# Walking a Minibinder Across a ComF Family Protein

The target is a ComF family protein from the bacterium Nonomuraea, possibly just one domain of it. ComF proteins are best known for their link to DNA uptake in bacteria. Every structure and outcome below is computed, not measured in a laboratory.

Target sequence: MIFARIILGHLYTHPELVDEVDAIIPMPAYLGPHQARKGNDHTGYVIERAILEDGENLPFVLDPPLIEKTRATPRMRDTISLMERQTVAHELYAALHVPDPARVQGRCIMVYDDVFTAGSSLNAVAMRLKASGAVKVYGLTLARAQWR

The site combines several surfaces. One target strand, running from K136 to A145, offers its backbone for pairing. Beside it lie the loop F116 to G119 and the helical stretch holding S120, L122, N123, A126 and K130. Farther along, H10, L11 and H14 sit near L17, and L82 and Q86 form a small outlying patch.

The binder is an 81-residue minibinder. Its strand 3 pairs with the target strand, strands 1 and 2 face the loop and N123, and helix 1 covers the H10 region.

Starting binder sequence: MEKTKMTITFIKKTEGGNTFYQIIAEILFPDGEILHIARNIFDDDFELNEESVKKITKMLQSFADGKVDELTITFKEEDLN

The two are predicted to dock like this:
């Protein structure tokens, strides 16, 4: 909701960024059968709201997805060590699937994420997209800060 | 007059033989709100240099409507291998 408006405002004020990007997608999340995106797929829900509120035909892609997560994997936020983060990233990479590589081939793709980690999840997604022919991948993460 | 403060950290990361960049910004607004922004760049042709730092900094300042009273820029390198 609010992040959807922040994303749109940022992209509207930076057409040079939009011109370099062929698709804007959420960080893939695994949804079980009959799970709604709201409450279960936060990044997908933010992008869904952005699509509904977008007045400038930005290149959002939500359904069908360019890249999907085919099963649940351990959460990066539950990791303690560098070794654990690398293991979780490897498991994420293995769970990712690009259903139609032709939709990714030769493209520059922006991925919206809502988790401030070491970037290992975004790296796994980027590697999968590049393995399917993407040229460049950008990440964008937004979060409201703790009060100081 | 209340001040808007921004910090930007440019991080070169290496993980599993792959190099990418993470740029983390924190904007402290006069009302006490804080906005965190991260940008990640997975682009083999990208170079972190004076021009790219300037462009990215200007782009990030737009989250504060271009009104940043105090700006701090830091550079780091992290090897996650």
């Amino acid at each position: 909701m609010i992040f959807a408006r922040i994303i749109l405002g940022h992209l509207y004020t930076h057409p040079e960024l939009v011109d370099e990007v062929d698709a804007i997608i959420p960080m893939p999340a695994y949804l079980g059968p009959h799970q709604a995106r709201k409450g279960n797929d936060h990044t997908g829900y933010v992008i869904e709201r952005a699509i509904l509120e977008d007045g400038e035909n930005l290149p959002f892609v939500l359904d069908p997805p360019l890249i999907e997560k085919t099963r649940a994997t351990p959460r990066m936020r539950d990791t303690i060590s560098l070794m654990e983060r690398q293991t979780v990233a490897h498991e994420l990479y293995a769970a990712l699937h690009v259903p139609d590589p032709a939709r990714v081939q030769g493209r520059c793709i922006m991925v919206y994420d809502d988790v401030f980690t070491a970037g290992s999840s975004l790296n796994a997604v980027a590697m999968r997209l590049k393995a399917s022919g993407a040229v460049k991948v950008y990440g964008l993460t937004l979060a409201r800060a703790q009060w100081r | 007059m209340e001040k808007t403060k921004m910090t930007i950290t440019f991080i070169k990361k290496t993980e599993g033989g792959n190099t990418f960049y993470q740029i983390i910004a924190e904007i402290l607004f006069p009302d006490g709100e804080i906005l965190h922004i991260a940008r990640n760049i997975f682009d083999d042709d990208f170079e972190l240099n004076e021009e790219s730092v300037k462009k990215i900094t200007k782009m990030l300042q737009s989250f504060a409507d271009g009104k940043v009273d105090e700006l701090t820029i830091t550079f780091k390198e992290e090897d996650l291998n």

Each mutant is built on the current lead, the best design so far. When changes come in pairs, the outcome belongs to the pair.

## 1. E26->R and R39->L

On strand 2, the binder's E26 forms a salt bridge with the target's R148. On strand 3, R39 only grazes the target's L17, G139 and L140.

With E26->R and R39->L, binding is predicted to improve over the current lead, so both changes are carried forward. R26 loses the salt bridge and merely brushes W147, while L39 lightly touches Y138 and G139. Elsewhere, the binder's N18 gains a hydrogen bond to N123, and I34 now reaches W147. These modest contacts don't fully explain the gain.

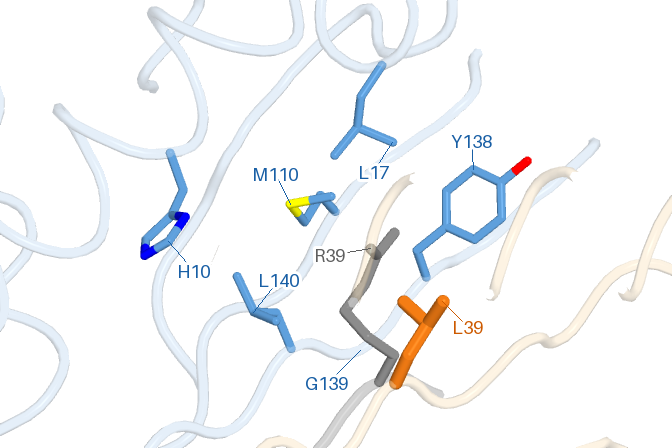
Close-up of R39->L near the target's L17, Y138, G139 and L140, with the old side chain in gray, the new one in orange and the target's residues in blue. Dashes in these pictures mark polar contacts in a single prediction; the discussion ignores those that don't recur across predictions.

## 2. F42->L and L80->V

F42, on strand 3, nestles against the target's L122, N123, A126 and V137. Its backbone also bonds to K130 and pairs with V137. In the loop near the binder's end, L80 covers L82 and makes a backbone hydrogen bond to Q86.

Carrying F42->L and L80->V, the binder is probably much weaker than the current lead, which stays in place. The prediction no longer settles on a reliable placement. Leucine lacks phenylalanine's flat aromatic ring, which may matter in this pocket, though L80->V could contribute.

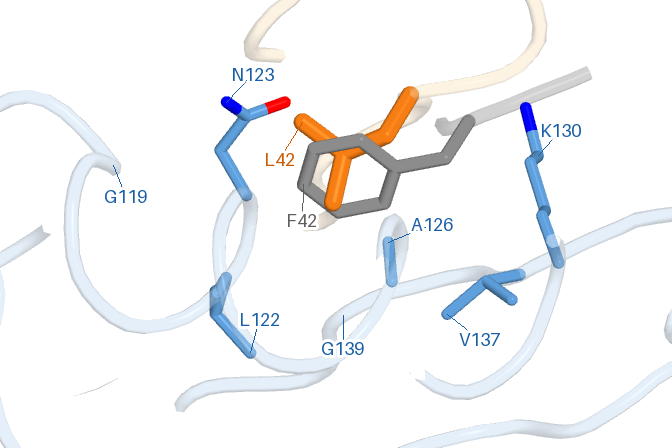
Close-up of F42->L with the target's L122, N123, A126, K130 and V137.

## 3. F20->M and F42->G

F20, on strand 2, rests against the target's N123. F42 holds the same pocket as before.

Checked in silico, F20->M with F42->G looks like a severe downgrade, and the lead is unchanged. M20 shifts to G119, while G42 has only a faint touch on V137. Hydrogen bonds from the binder's K13 to the backbone of A118 and from N18 to N123 also vanish. Glycine has no side chain to fill the space left by F42, a likely part of the loss.

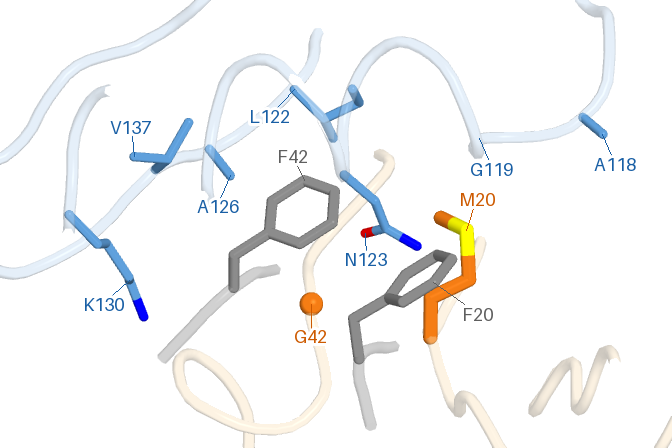
Close-up of F42->G and F20->M with the target's G119, L122, N123, A126 and V137.

## 4. S62->L and L80->S

S62, on helix 1, sits against the target's H14. L80 again covers L82 and bonds through its backbone to Q86.

S62->L and L80->S are predicted to leave the binder weaker, so neither is kept. L62 still meets H14, and S80 still meets L82, but the backbone bond to Q86 is gone. Serine is also smaller and more polar than leucine, perhaps a poorer partner for L82. The pair doesn't show which change costs more.

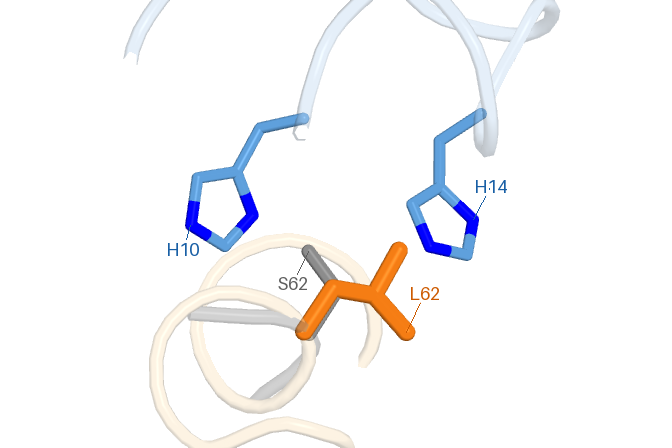
Close-up of S62->L beside the target's H10 and H14.

## 5. L35->F and F42->T

L35, on strand 3, has light contact with the target's A143 and R144. F42 sits in its pocket around L122, N123, A126 and V137.

Predicted affinity for the L35->F and F42->T mutant drops sharply, and the current lead stands. No dependable placement emerges, so there are no new contacts to interpret. Threonine is smaller and more polar than phenylalanine, which plausibly suits this greasy pocket less well, but the larger side chain at 35 may also hurt.

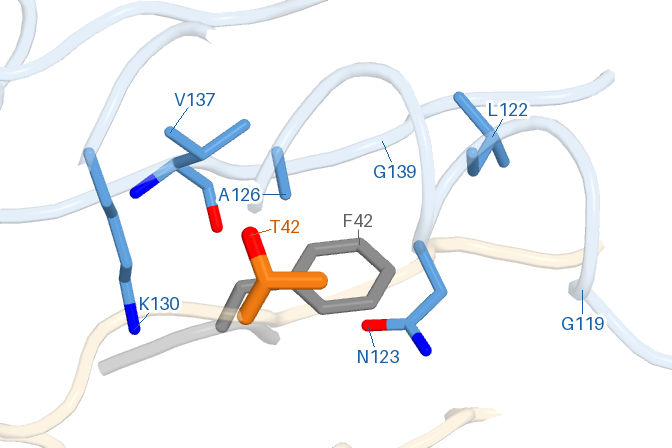
Close-up of F42->T laid onto the earlier design's pose, with the target's L122, N123, A126, K130 and V137.

## 6. F20->Y and D43->W

F20 lies against the target's N123. In the loop after strand 3, the binder's D43 contacts K136 and forms a salt bridge with it.

With F20->Y and D43->W, binding is predicted to deteriorate badly versus the current lead, which is retained. The modelled complex has no trustworthy arrangement. Tryptophan carries no negative charge to pair with K136, a probable cost, although the added hydroxyl at position 20 can't be ruled out.

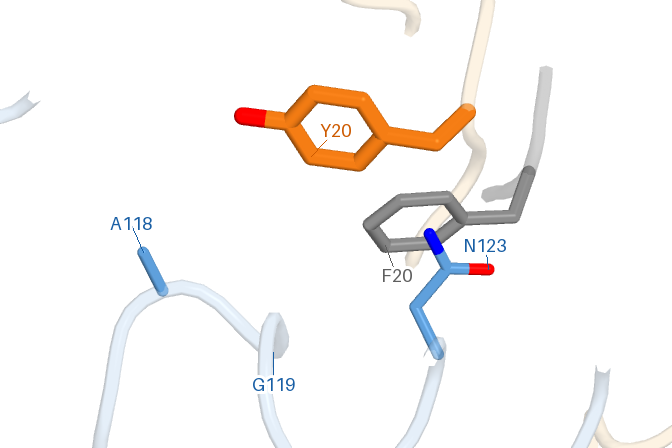
Close-up of F20->Y laid onto the earlier design's pose, with the target's A118, G119 and N123.

## 7. F42->N and D44->W

F42 fills the pocket described above. Next to D43, the binder's D44 makes a salt bridge with the target's K130.

Carrying F42->N and D44->W, the binder is probably far weaker than the current lead, so the changes are dropped. Its position on the target can't be predicted with confidence. Asparagine swaps an aromatic surface for a polar one, and tryptophan removes the charge facing K130; either or both could be responsible.

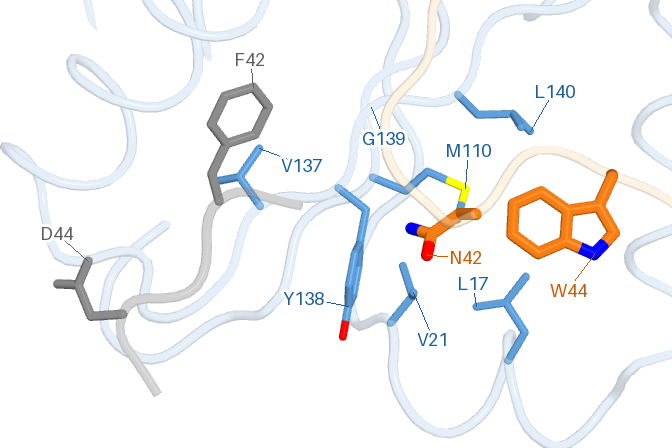
Close-up of F42->N and D44->W laid onto the earlier design's pose, with the target's V137, Y138, G139 and L140.

## 8. F42->V and M59->L

F42 occupies its usual pocket, while M59, on helix 1, covers the target's L17.

Checked in silico, F42->V with M59->L looks like a major downgrade, and the lead holds. V42 keeps its backbone pairing with V137 but reaches only A126 with its side chain. L59 touches both H10 and L17, and S62 gains a hydrogen bond to H10. Valine is probably too small to cover what phenylalanine covered, and the helix's new contacts don't make up the difference.

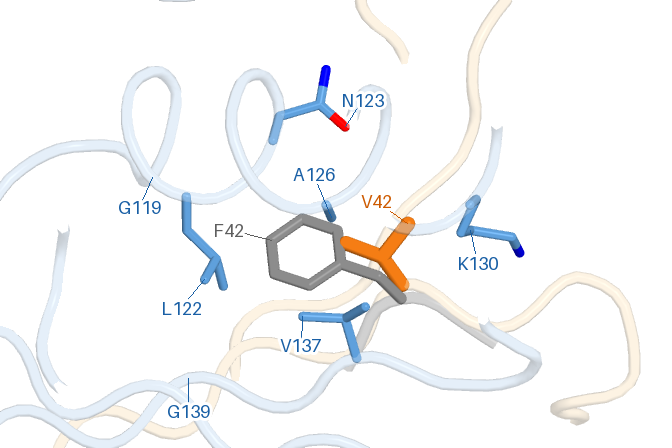
Close-up of F42->V with the target's L122, N123, A126, K130 and V137.

## 9. G32->A and E33->R

At the start of strand 3, the binder's G32 pairs through its backbone with the target's W147. E33 contacts R144 and forms a salt bridge with it.

G32->A and E33->R are predicted to leave the binder about as good as before; the current lead is kept. A32 now leans on W147 without the backbone pairing, and R33 places positive charge near the positive R144. S62 also gains a hydrogen bond to H10. That gain and the new W147 contact may offset the lost salt bridge.

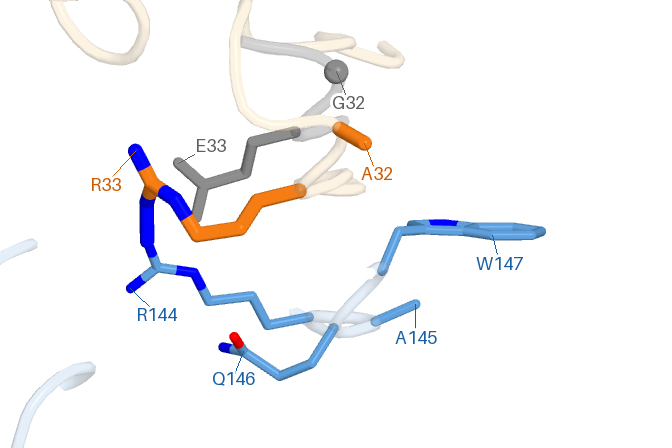
Close-up of E33->R and G32->A with the target's R144, A145, Q146 and W147.

## 10. H36->V and N81->V

H36, on strand 3, touches the target's F116 and pairs through its backbone with A143. N81, the last residue, skims L82 and Q86.

Predicted affinity for the H36->V and N81->V mutant stays about the same, and the lead isn't replaced. V36 gives up the F116 contact but keeps the backbone pairing, while V81 skims the same two residues. The preserved backbone pairing may be why little changes.

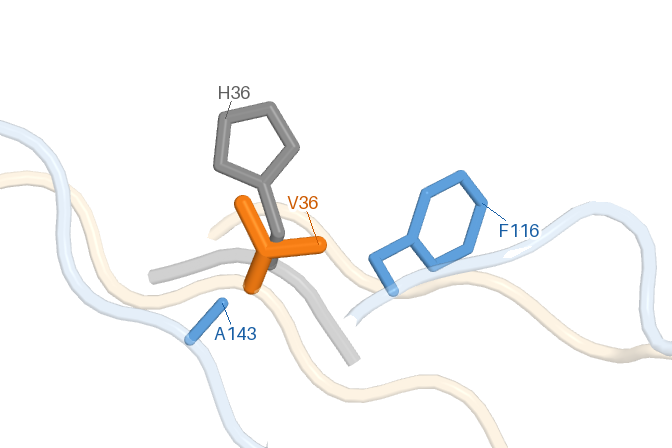
Close-up of H36->V with the target's F116 and A143.

## 11. L39->F and I41->L

L39 lightly touches the target's Y138 and G139. I41, also on strand 3, rests on Y138.

With L39->F and I41->L, binding is predicted to deteriorate versus the current lead, so L39 and I41 remain. F39 actually gains contact with L17 and L140, and L41 still meets Y138. The contacts therefore don't explain the loss, a reminder that more contact isn't always better.

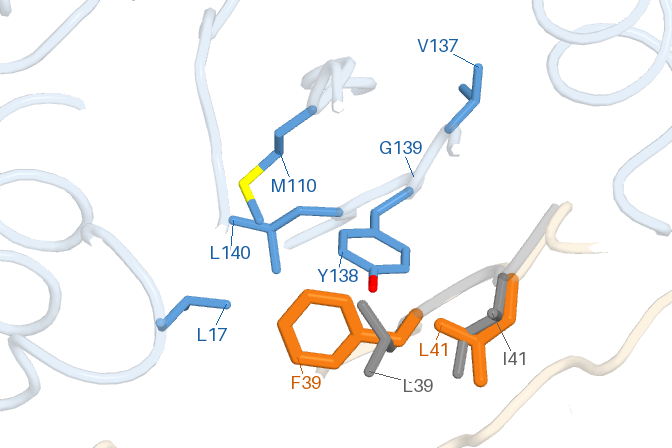
Close-up of L39->F and I41->L with the target's L17, Y138, G139 and L140.

## 12. I34->T and A38->W

On strand 3, the binder's I34 covers the target's A145 and W147, and A38 sits against F116. Both also pair through their backbones, I34 with A145 and A38 with T141.

Carrying I34->T and A38->W, the binder is probably much weaker than the current lead, which stays. Both backbone pairings survive, and W38 reaches F116 and T117. But T34 loses its side-chain contacts, and hydrogen bonds from N18, Q22 and F42 disappear. Tryptophan is far bulkier than alanine and may disturb the neighboring contacts.

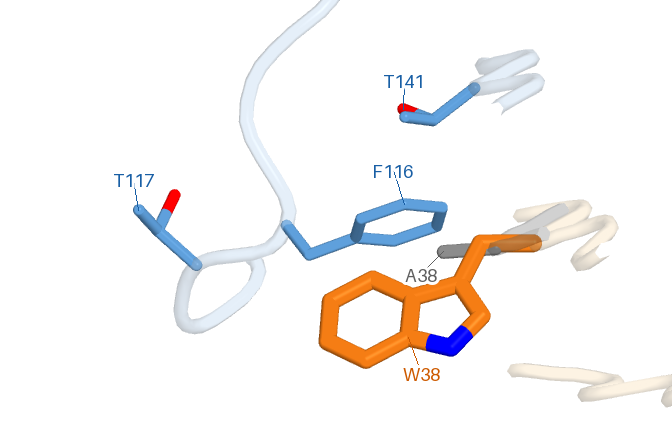
Close-up of A38->W with the target's F116, T117 and T141.

## 13. F20->N and F42->N

Both aromatic residues change here: F20, which rests on the target's N123, and F42, which also meets N123 along with L122, A126 and V137.

Checked in silico, F20->N with F42->N looks like a heavy downgrade, leaving the lead as it was. No reliable pose remains. Two polar side chains replace two greasy rings, which likely weakens the hold around N123.

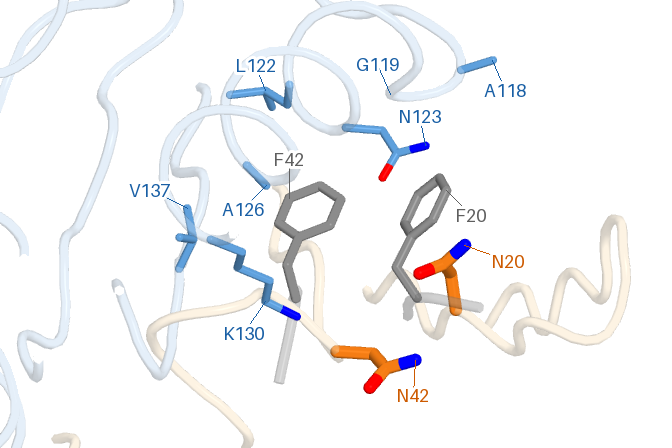
Close-up of F42->N and F20->N laid onto the earlier design's pose, with the target's G119, L122, N123, A126 and V137.

## 14. F20->I and D43->E

F20 again covers the target's N123, and D43 holds its salt bridge with K136.

F20->I and D43->E are predicted to leave a much weaker binder, so the lead is unchanged. The placement is again uncertain. Glutamate keeps the negative charge, so charge alone doesn't account for the result; its extra length or the lost ring at position 20 may matter.

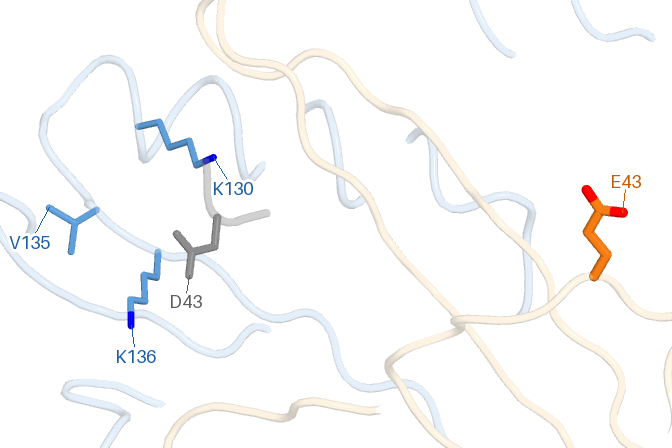
Close-up of D43->E laid onto the earlier design's pose, with the target's K130, V135 and K136.

## 15. K13->F and L35->Q

K13, on strand 1, uses its side chain to hydrogen-bond to the backbone of the target's A118. L35 lightly touches A143 and R144.

Predicted affinity for the K13->F and L35->Q mutant falls steeply, and neither change is adopted. The model offers no dependable pose. Phenylalanine's side chain can't replace lysine's hydrogen bond, a plausible cause, though polar glutamine at 35 may add to the damage.

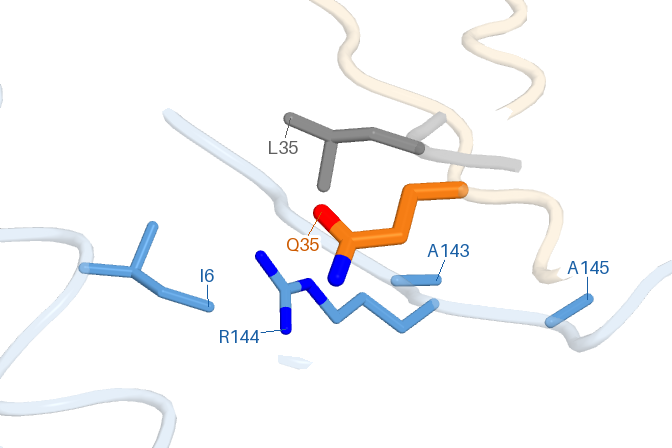
Close-up of L35->Q laid onto the earlier design's pose, with the target's I6, A143, R144 and A145.

## 16. E15->D and N81->D

E15, on strand 1, touches the target's S120 and hydrogen-bonds to it. N81 still skims L82 and Q86.

With E15->D and N81->D, binding is predicted to improve over the current lead, and both changes are carried forward. D15 keeps the bond to S120 and adds a backbone hydrogen bond to N123. D81 touches the same residues as before, and N40 now contacts G139. The shorter acid at 15 may fit better here, but the pair can't prove it.

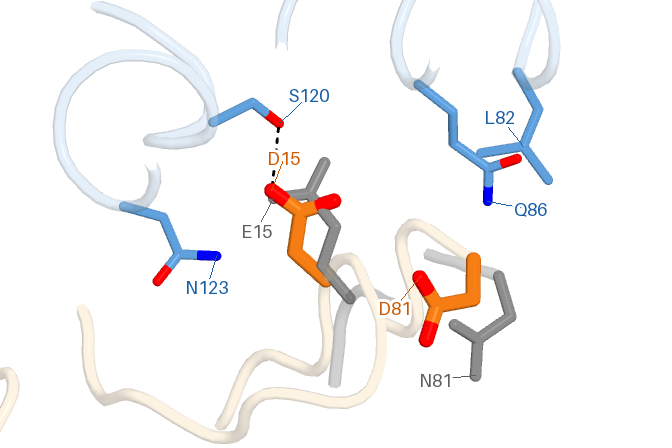
Close-up of E15->D and N81->D with the target's L82, Q86, S120 and N123.

## The best design

The last mutant is the overall best, predicted to be far stronger than the starting design. It carries E15->D, E26->R, R39->L and N81->D.

Final binder sequence: MEKTKMTITFIKKTDGGNTFYQIIARILFPDGEILHIALNIFDDDFELNEESVKKITKMLQSFADGKVDELTITFKEEDLD

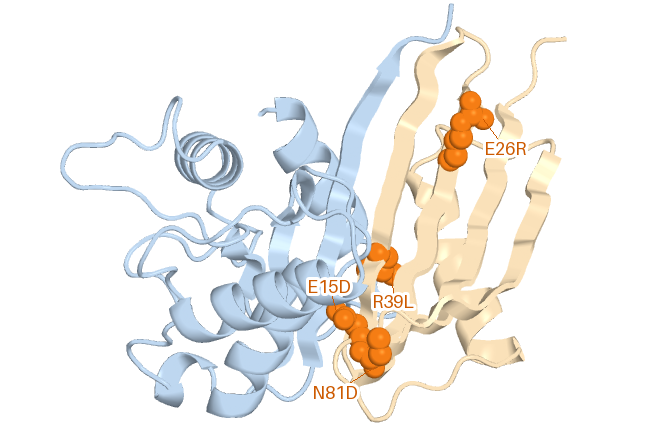
The whole final complex, with the target in pale blue, the binder in pale orange and the side chains that differ from the start shown as orange spheres.

## What this target wants from a binder

The predictions favor a strand that pairs with the target's own from V137 to A145, anchored by a large aromatic at position 42. Leucine, valine, threonine, asparagine and glycine there all accompany large losses, though always alongside a second change. Phenylalanine also looks best at 20, where methionine, tyrosine, asparagine and isoleucine fare badly, again never alone.

Around these rings, the favored pattern is lysine at 13 for the A118 backbone, a short acid at 15 for S120 and N123, and aspartates at 43 and 44 facing K136 and K130. The evidence for 43 and 44 is tangled with changes to the two phenylalanines.

Leucine at 35, isoleucine at 34 and small alanine at 38 are sensible to keep, as is leucine at 80 over L82. Leucine at 39 belongs to an improved pair, while phenylalanine there belongs to a weaker one. Positions 32, 33, 36 and 81 appear more forgiving.

What to avoid, then, is shrinking or polarizing the aromatic anchors, stripping charge opposite the lysines, or adding bulk along the pairing strand simply to gain contact.